Tuning a nanobody against a Bacillales glutaredoxin domain-containing protein

The starting design is a nanobody (VHH) that sits against a glutaredoxin domain-containing protein from Bacillales, using all three CDRs and part of its framework. Every structure and binding effect here is computed from a model's assessment of the interface, not measured.

Target sequence: MAQAIVYSSTNCGFCKQLKTYLEEQNISYDERNIDENEAYREELARLGMMSVPLTLIGEKQILGFNPNRIKKALAALEAAE

Starting nanobody: QVQLQESGGGLVQAGGSLRLSCAASGSTSGFHSMGWYRQAPGKEREFVAGIFRSGLTLYADSVKGRFTISRDNDTVYLQMNSLKPEDTAVYYCAAYFATEDEDVSLYKYWGQGTQVTVSS

In silico complex, binder last:
């Protein structure tokens, strides 16, 4: 099971940076591109969010490209296991 | 510094329409995304509608088909049709802009809010 869920958009610079970072850190993720699937747009709206990228790790929701919050969320998730 | 100026709120009878506006100022570039949240007395602030720079739109289930968000440069509009008493709330403009901060790529700004009151 992937460590993160990532909501993204096509032609999104911050989304590309985020995905590159996750891959370099060997962090597994499932990508949900909101341009390709209306269901993913609806999911984003139900989360109360109107921006991408959005990274879900455990119960944490991290908006934008924020490596420090990603590391902290992963550390918290690993500690709970 | 980014500032958001809302306008267009007021009192309207059920079934009526209102158009909200939100203009962003203090920015030399456009928004990443902008939109609207609302908060009724005694309730949590909830998402209403949003629009990305690309033109892609998002709506809460409760307003689909009745509300339309649109954009002209850095000004965003919310056309609210078929208004119901349940739509009564303070409506807040929100915007995400790119940040210069190395730790955060997006920064959220809030307007002061505009009251919408729908009477039966």
């Amino acid at each position: 099971m992937a460590q993160a869920i990532v909501y993204s958009s096509t032609n999104c610079g911050f989304c590309k940076q985020l995905k590159t970072y996750l891959e370099e850190q060997n962090i597994s993720y499932d990508e949900r591109n909101i341009d390709e699937n209306e269901a993913y747009r609806e999911e984003l709206a139900r989360l109360g969010m109107m921006s991408v990228p959005l990274t879900l790790i455990g119960e944490k929701q991290i908006l934008g490209f924020n490596p420090n919050r990603i590391k902290k969320a992963l550390a918290a998730l690993e500690a709970a296991e | 510094q980014v500032q958001l100026q809302e306008s267009g709120g007021g009192l309207v009878q059920a079934g009526g329409s209102l158009r909200l506006s939100c203009a962003a100022s203090g920015s030399t570039s456009g928004f990443h995304s902008m939109g609207w949240y609302r908060q009724a007395p005694g309730k949590e602030r909830e998402f209403v509608a949003g629009i990305f720079r690309s033109g892609l739109t998002l709506y809460a289930d409760s307003v689909k088909g009745r509300f339309t968000i649109s954009r002209d440069n850095d000004t965003v509009y919310l056309q609210m049709n078929s208004l119901k008493p349940e739509d009564t709330a303070v409506y807040y403009c929100a915007a995400y802009f790119a940040t210069e901060d190395e730790d955060v790529s997006l920064y959220k700004y809030w307007g002061q809010g505009t009251q919408v009151t729908v009477s039966s």

Numbering runs sequentially along each chain and follows no antibody scheme. The site centres on the target loop from G48 to V52, whose backbone hydrogen-bonds with binder Y37 at G48, binder S33 at M50 and binder H32 at V52. Binder Y37, F47, F52 and Y96 surround target M50.

On one flank, CDR2 covers target I34, R41, L44 and A45, while framework D61 and K64 form salt bridges with target R46 and E42. On the other, CDR3 reaches target F14, L63, G64 and N68. This design is the current lead until a mutant surpasses it.

1. S33Y, written here as S33->Y: predicted affinity falls sharply. The CDR1 serine hydrogen-bonds to the backbone of target M50, and with tyrosine the nanobody cannot be placed reliably. A large ring probably does not fit where the chains approach so closely.

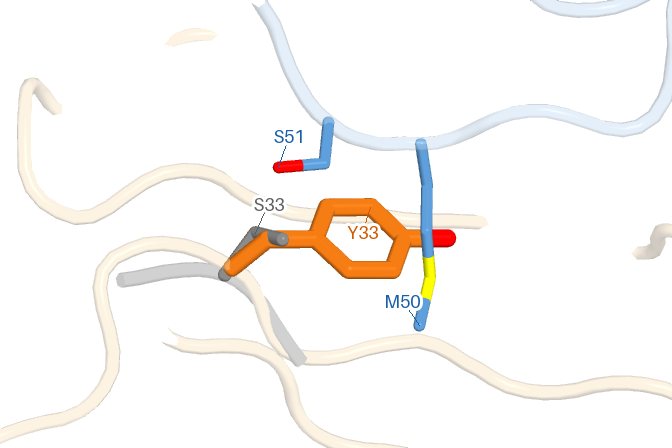
S33->Y overlaid on the earlier pose, with the old side chain gray, the new one orange and target M50 and S51 blue. Dashes in these pictures mark polar contacts in a single prediction; only those that persist from model to model count as bonds in the text.

2. With F52->L, predicted affinity rises. The CDR2 phenylalanine rests against target I34, M50 and S51, whereas leucine only grazes I34, M50 and V52, and binder L58 loses its contact with target A45. Lighter packing does not itself explain a gain, though a smaller hydrophobic side chain may let its neighbours settle more comfortably. This mutant becomes the current lead.

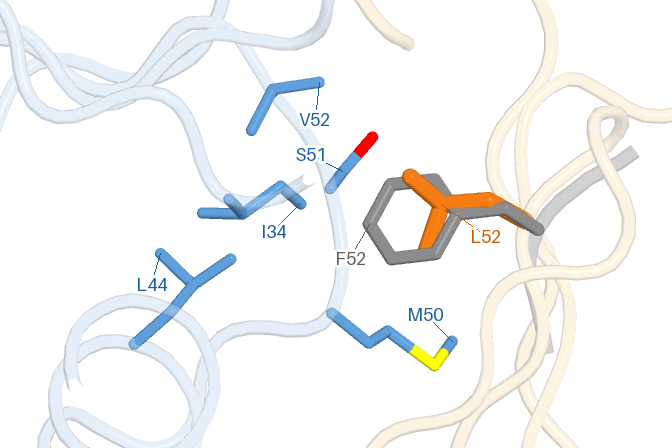
F52->L beside target I34, L44, M50, S51 and V52.

3. S33->I + L58->S + D103->G makes predicted affinity fall steeply. In the current lead, S33 hydrogen-bonds to target M50 and S51, L58 lies against target R41, L44 and M50, and D103 skims target F65 and P67. The mutant has no trustworthy pose. Losing the hydroxyl at 33 or the hydrophobic cover at 58 could be responsible, as could a floppier CDR3.

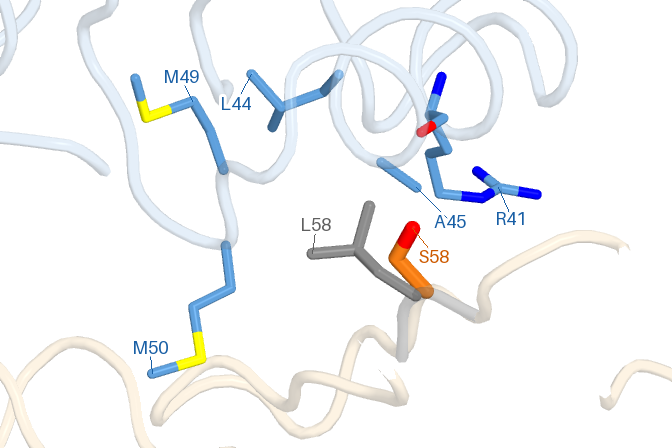
L58->S overlaid on the earlier pose, with target R41, L44, A45, M49 and M50.

4. For M34->E, predicted affinity falls. Both side chains at this CDR1 position have only marginal contact with target M50, so the contacts offer no explanation. This position usually points into a nanobody's core, where burying a charge would be costly.

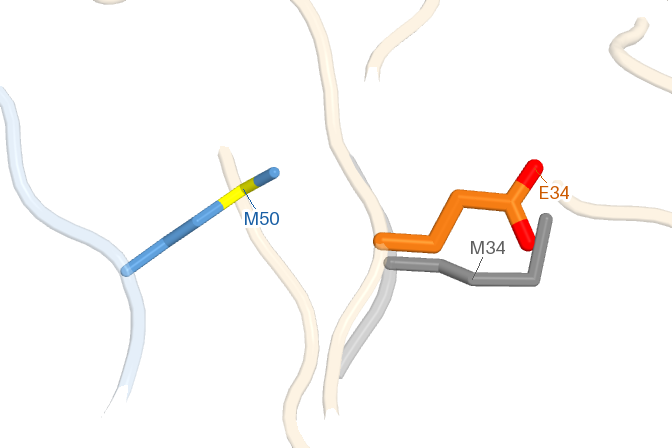
M34->E near target M50.

5. H32->Y + L56->I + L58->F brings a large fall in predicted affinity. Y32 keeps the backbone hydrogen bond to target V52 and leans on target F14 and V52, but loses the histidine's bond to target S51. I56 keeps target I34 but leaves R41, F58 adds target I34, and binder V104 picks up target F65. The added packing does not pay off, perhaps because of crowding or the lost polar contact.

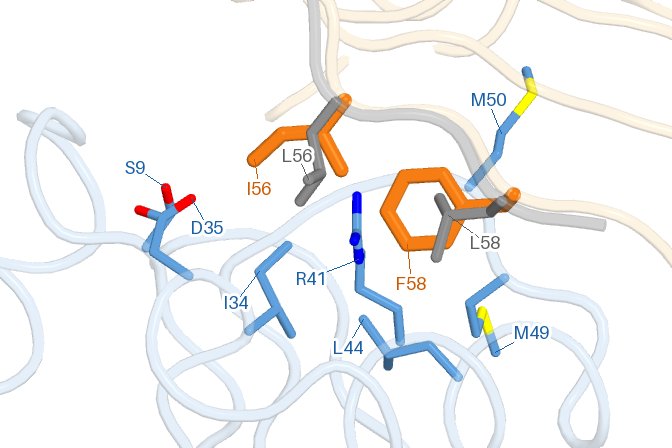
L58->F and L56->I with target S9, I34, D35, R41, L44, M49 and M50.

6. After A95->D + V104->T + S105->P, all in CDR3, predicted affinity falls a long way. Position 104 leaves target F14, and position 105 gives up its light contact with target L63, F65 and N66. Binder H32 loses its bond to target V52, although binder L52 settles onto target M50. D95, like the alanine, hardly meets target M50 and may bury a charge, while proline could distort the loop.

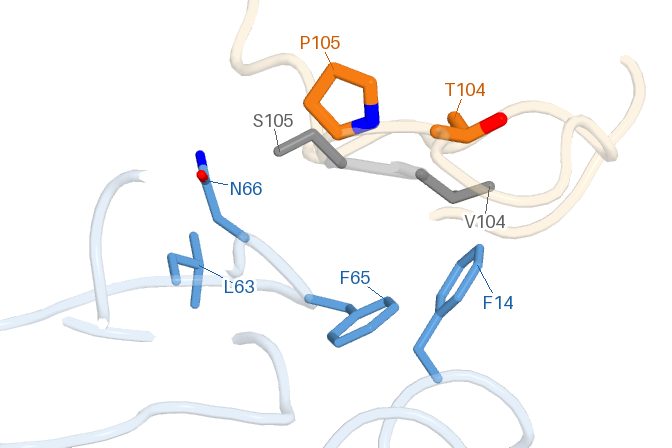
S105->P and V104->T with target F14, L63, F65 and N66.

7. G35->I + L56->I + S105->R: predicted affinity falls heavily. Before the edits, binder G35 just reaches target M50, L56 covers target I34 and R41, and S105 brushes target L63, F65 and N66. No dependable pose emerges afterwards. Added bulk at 35 or 105 is a plausible cause, but the effects cannot be separated.

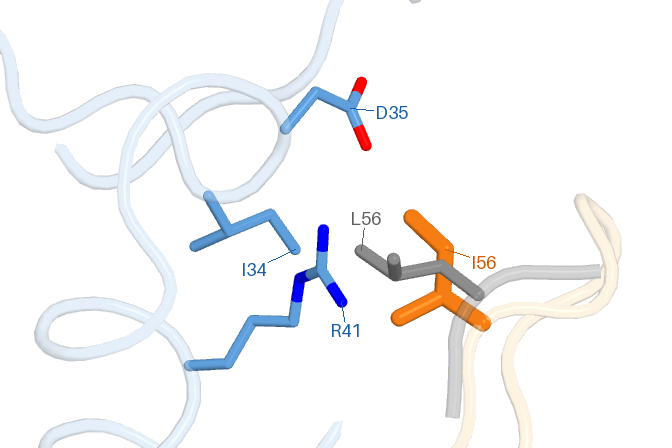
L56->I beside target I34, D35 and R41.

8. With M34->A, predicted affinity falls sharply. Direct contact with target M50 stays minimal, and binder L52 gains packing there, but the bond from binder H32 to target V52 and the salt bridge from binder D61 to target R46 disappear. Together with the glutamate result, this suggests that methionine supports CDR1 from within, a job needing both bulk and hydrophobicity.

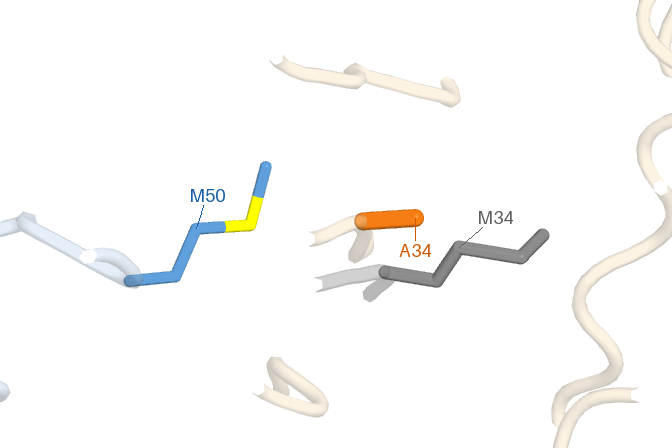
M34->A near target M50.

9. L56->F + L58->G + L106->K produces a steep fall in predicted affinity. The CDR2 leucines cover target I34, R41, L44 and M50, while L106 in CDR3 lies on target F14, L63 and G64. The mutant's placement is too uncertain to read new contacts. Glycine removes a side chain and lysine brings charge to a nonpolar patch, so both flanks may suffer.

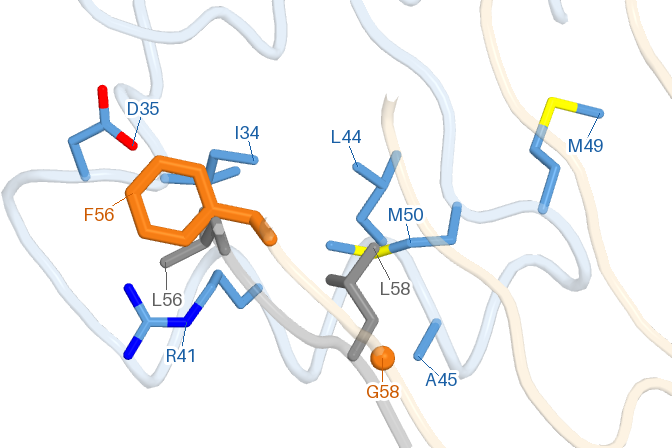
L56->F and L58->G with target I34, D35, R41, L44, A45, M49 and M50.

10. For S33->T + L106->N, predicted affinity falls far below the current lead's. Threonine keeps the backbone bond to target M50 and presses against that residue, but loses the bond to target S51. N106 has no lasting contact with the patch around target F14, and binder H32 loses its bond to target V52. The extra methyl group, the missing leucine or both could account for this.

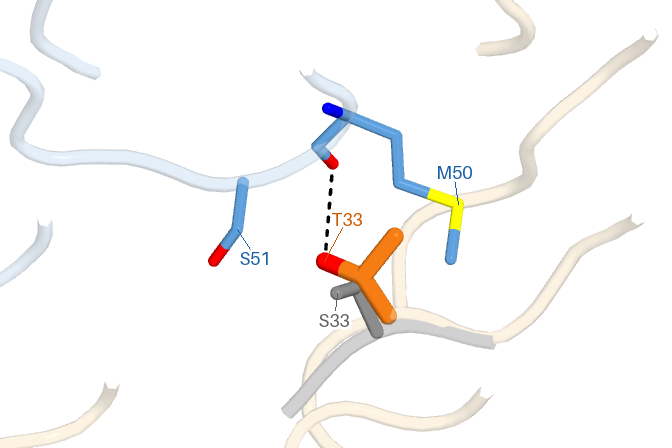
S33->T beside target M50 and S51.

11. With L52->F + L56->I, predicted affinity falls. The restored phenylalanine sits against target I34, M50, S51 and V52, while position 56 shifts from target I34 and R41 to D35. This agrees with the earlier preference for leucine at 52, although I56 may contribute.

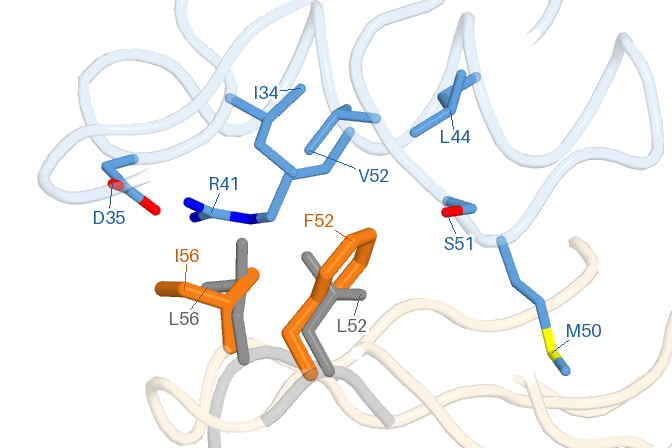
L52->F and L56->I with target I34, D35, R41, L44, M50, S51 and V52.

12. S33->M + Y59->T causes predicted affinity to fall sharply. Binder S33 hydrogen-bonds to target M50 and S51, whereas Y59 in CDR2 only skims target A45. The mutant finds no convincing pose, echoing those with tyrosine or isoleucine at 33. That makes methionine the likelier culprit, though T59 is not tested alone.

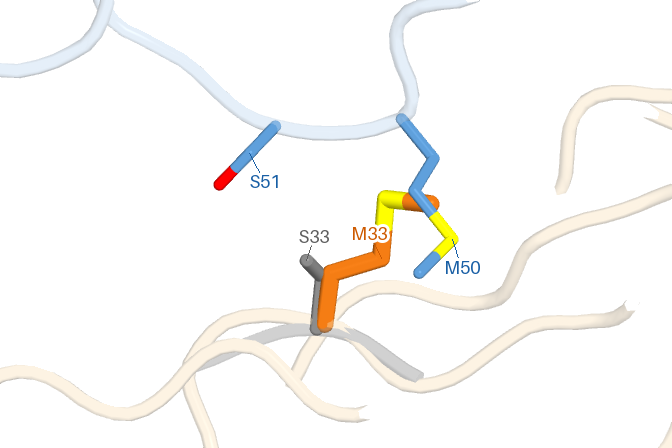
S33->M overlaid on the earlier pose, with target M50 and S51.

13. A98->P + V104->T: predicted affinity rises. Proline rests on target F14 as alanine does, while position 104 trades that ring for faint contact with target F65 and N66. The contacts show no obvious gain. Proline may stiffen CDR3 in a useful shape, but neither edit is isolated. Both join L52 in the current lead.

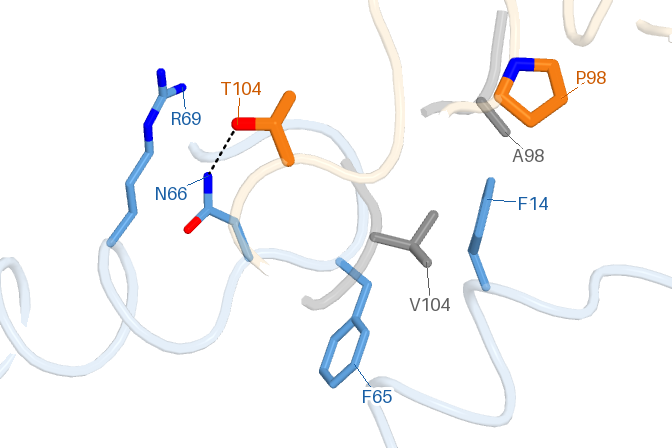
V104->T and A98->P, with the old binder overlaid on the new pose, near target F14, F65, N66 and R69.

14. Y107->V leaves predicted affinity about level. Neither residue at this CDR3 position keeps contact with the target, which probably explains the tolerance. A salt bridge from binder K64 to target E38 disappears at no evident cost. The current lead keeps Y107.

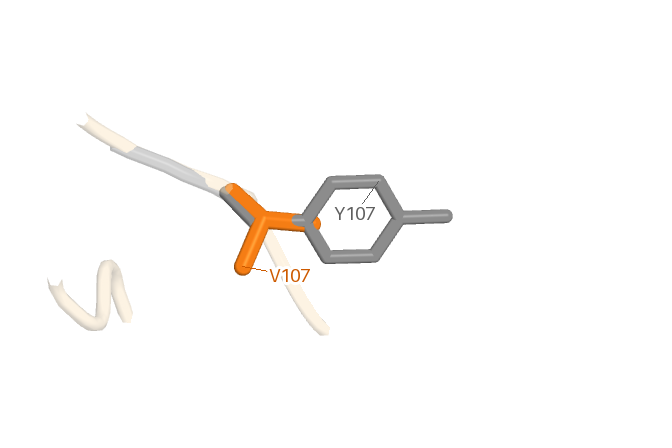
Y107->V, with no target residue close enough to draw.

15. With T104->S, predicted affinity is essentially unchanged. Both small hydroxyl side chains lightly touch target F65 and N66, so threonine's methyl group seems to add little. The edit is not carried forward.

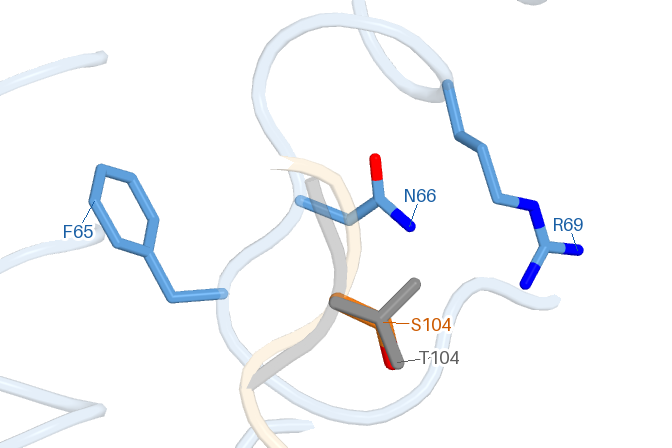
T104->S near target F65, N66 and R69.

16. R53->W + L56->I + T104->V makes predicted affinity rise. The CDR2 arginine has no stable target partner, whereas tryptophan lies against target C12 and V52. I56 keeps target I34 and R41 and adds D35, and V104 still only grazes target F65 and N66. Binder L58 loses target L44, and binder D103 loses its hydrogen bond to target N68. The indole's new nonpolar contact is a plausible reason for the gain, though no mutant tests it alone. This becomes the current lead.

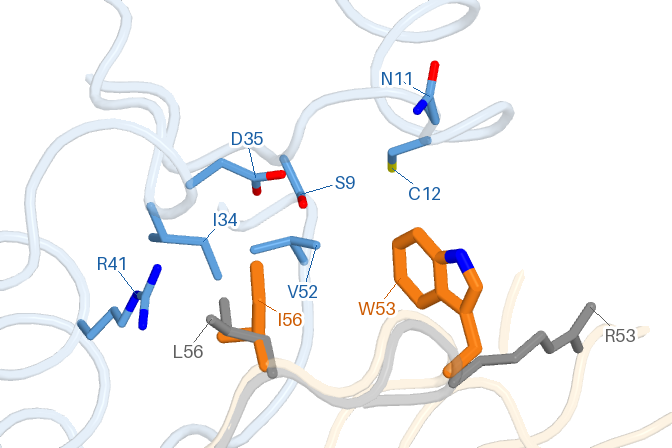
L56->I and R53->W with target S9, N11, C12, I34, D35, R41 and V52.

That mutant is the best design overall, with predicted affinity far above the start. It carries F52->L + R53->W + L56->I + A98->P, with position 104 back at valine.

Final nanobody: QVQLQESGGGLVQAGGSLRLSCAASGSTSGFHSMGWYRQAPGKEREFVAGILWSGITLYADSVKGRFTISRDNDTVYLQMNSLKPEDTAVYYCAAYFPTEDEDVSLYKYWGQGTQVTVSS

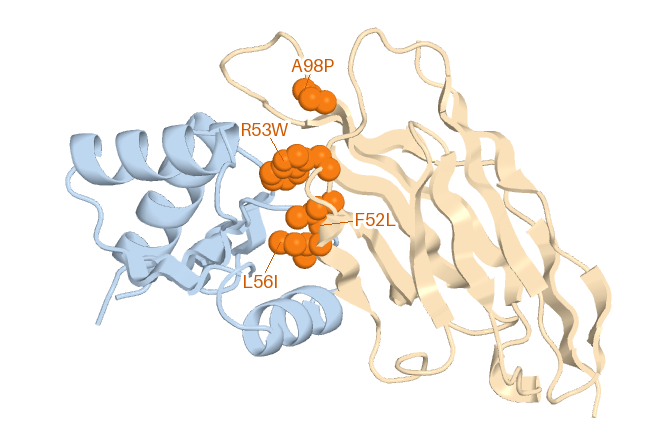
The whole final complex, with the target pale blue, the binder pale orange and the side chains that differ from the start as orange spheres.

So what does this target want? At the centre, the predictions favor a close fit to its G48 to V52 loop: backbone hydrogen bonds from binder H32, S33 and Y37, with the aromatic Y37, F47 and Y96 around target M50. Serine is preferred at binder position 33, as every mutant with something larger there fares much worse.

On the flanks, the predictions favor hydrophobic side chains of suitable size. In CDR2, leucine beats phenylalanine at 52, and the best design places W53 on target C12 and V52, I56 on target I34, D35 and R41, and L58 on target R41 and M50. In CDR3, P98, S105 and L106 gather around target F14, and S105 bonds to the backbone of target F65. Support for W53, I56 and P98 comes only from combined edits, and I56 also appears in losing mutants. Binder positions 104 and 107 tolerate some change.

The predictions argue against adding bulk at binder 33 and against charging or shrinking binder M34, even though it hardly reaches the target. With less certainty, they also disfavor replacing binder L58 or L106 with tiny or polar residues. Extra contact alone is a poor guide, since larger rings can touch more of this target while predicted affinity falls.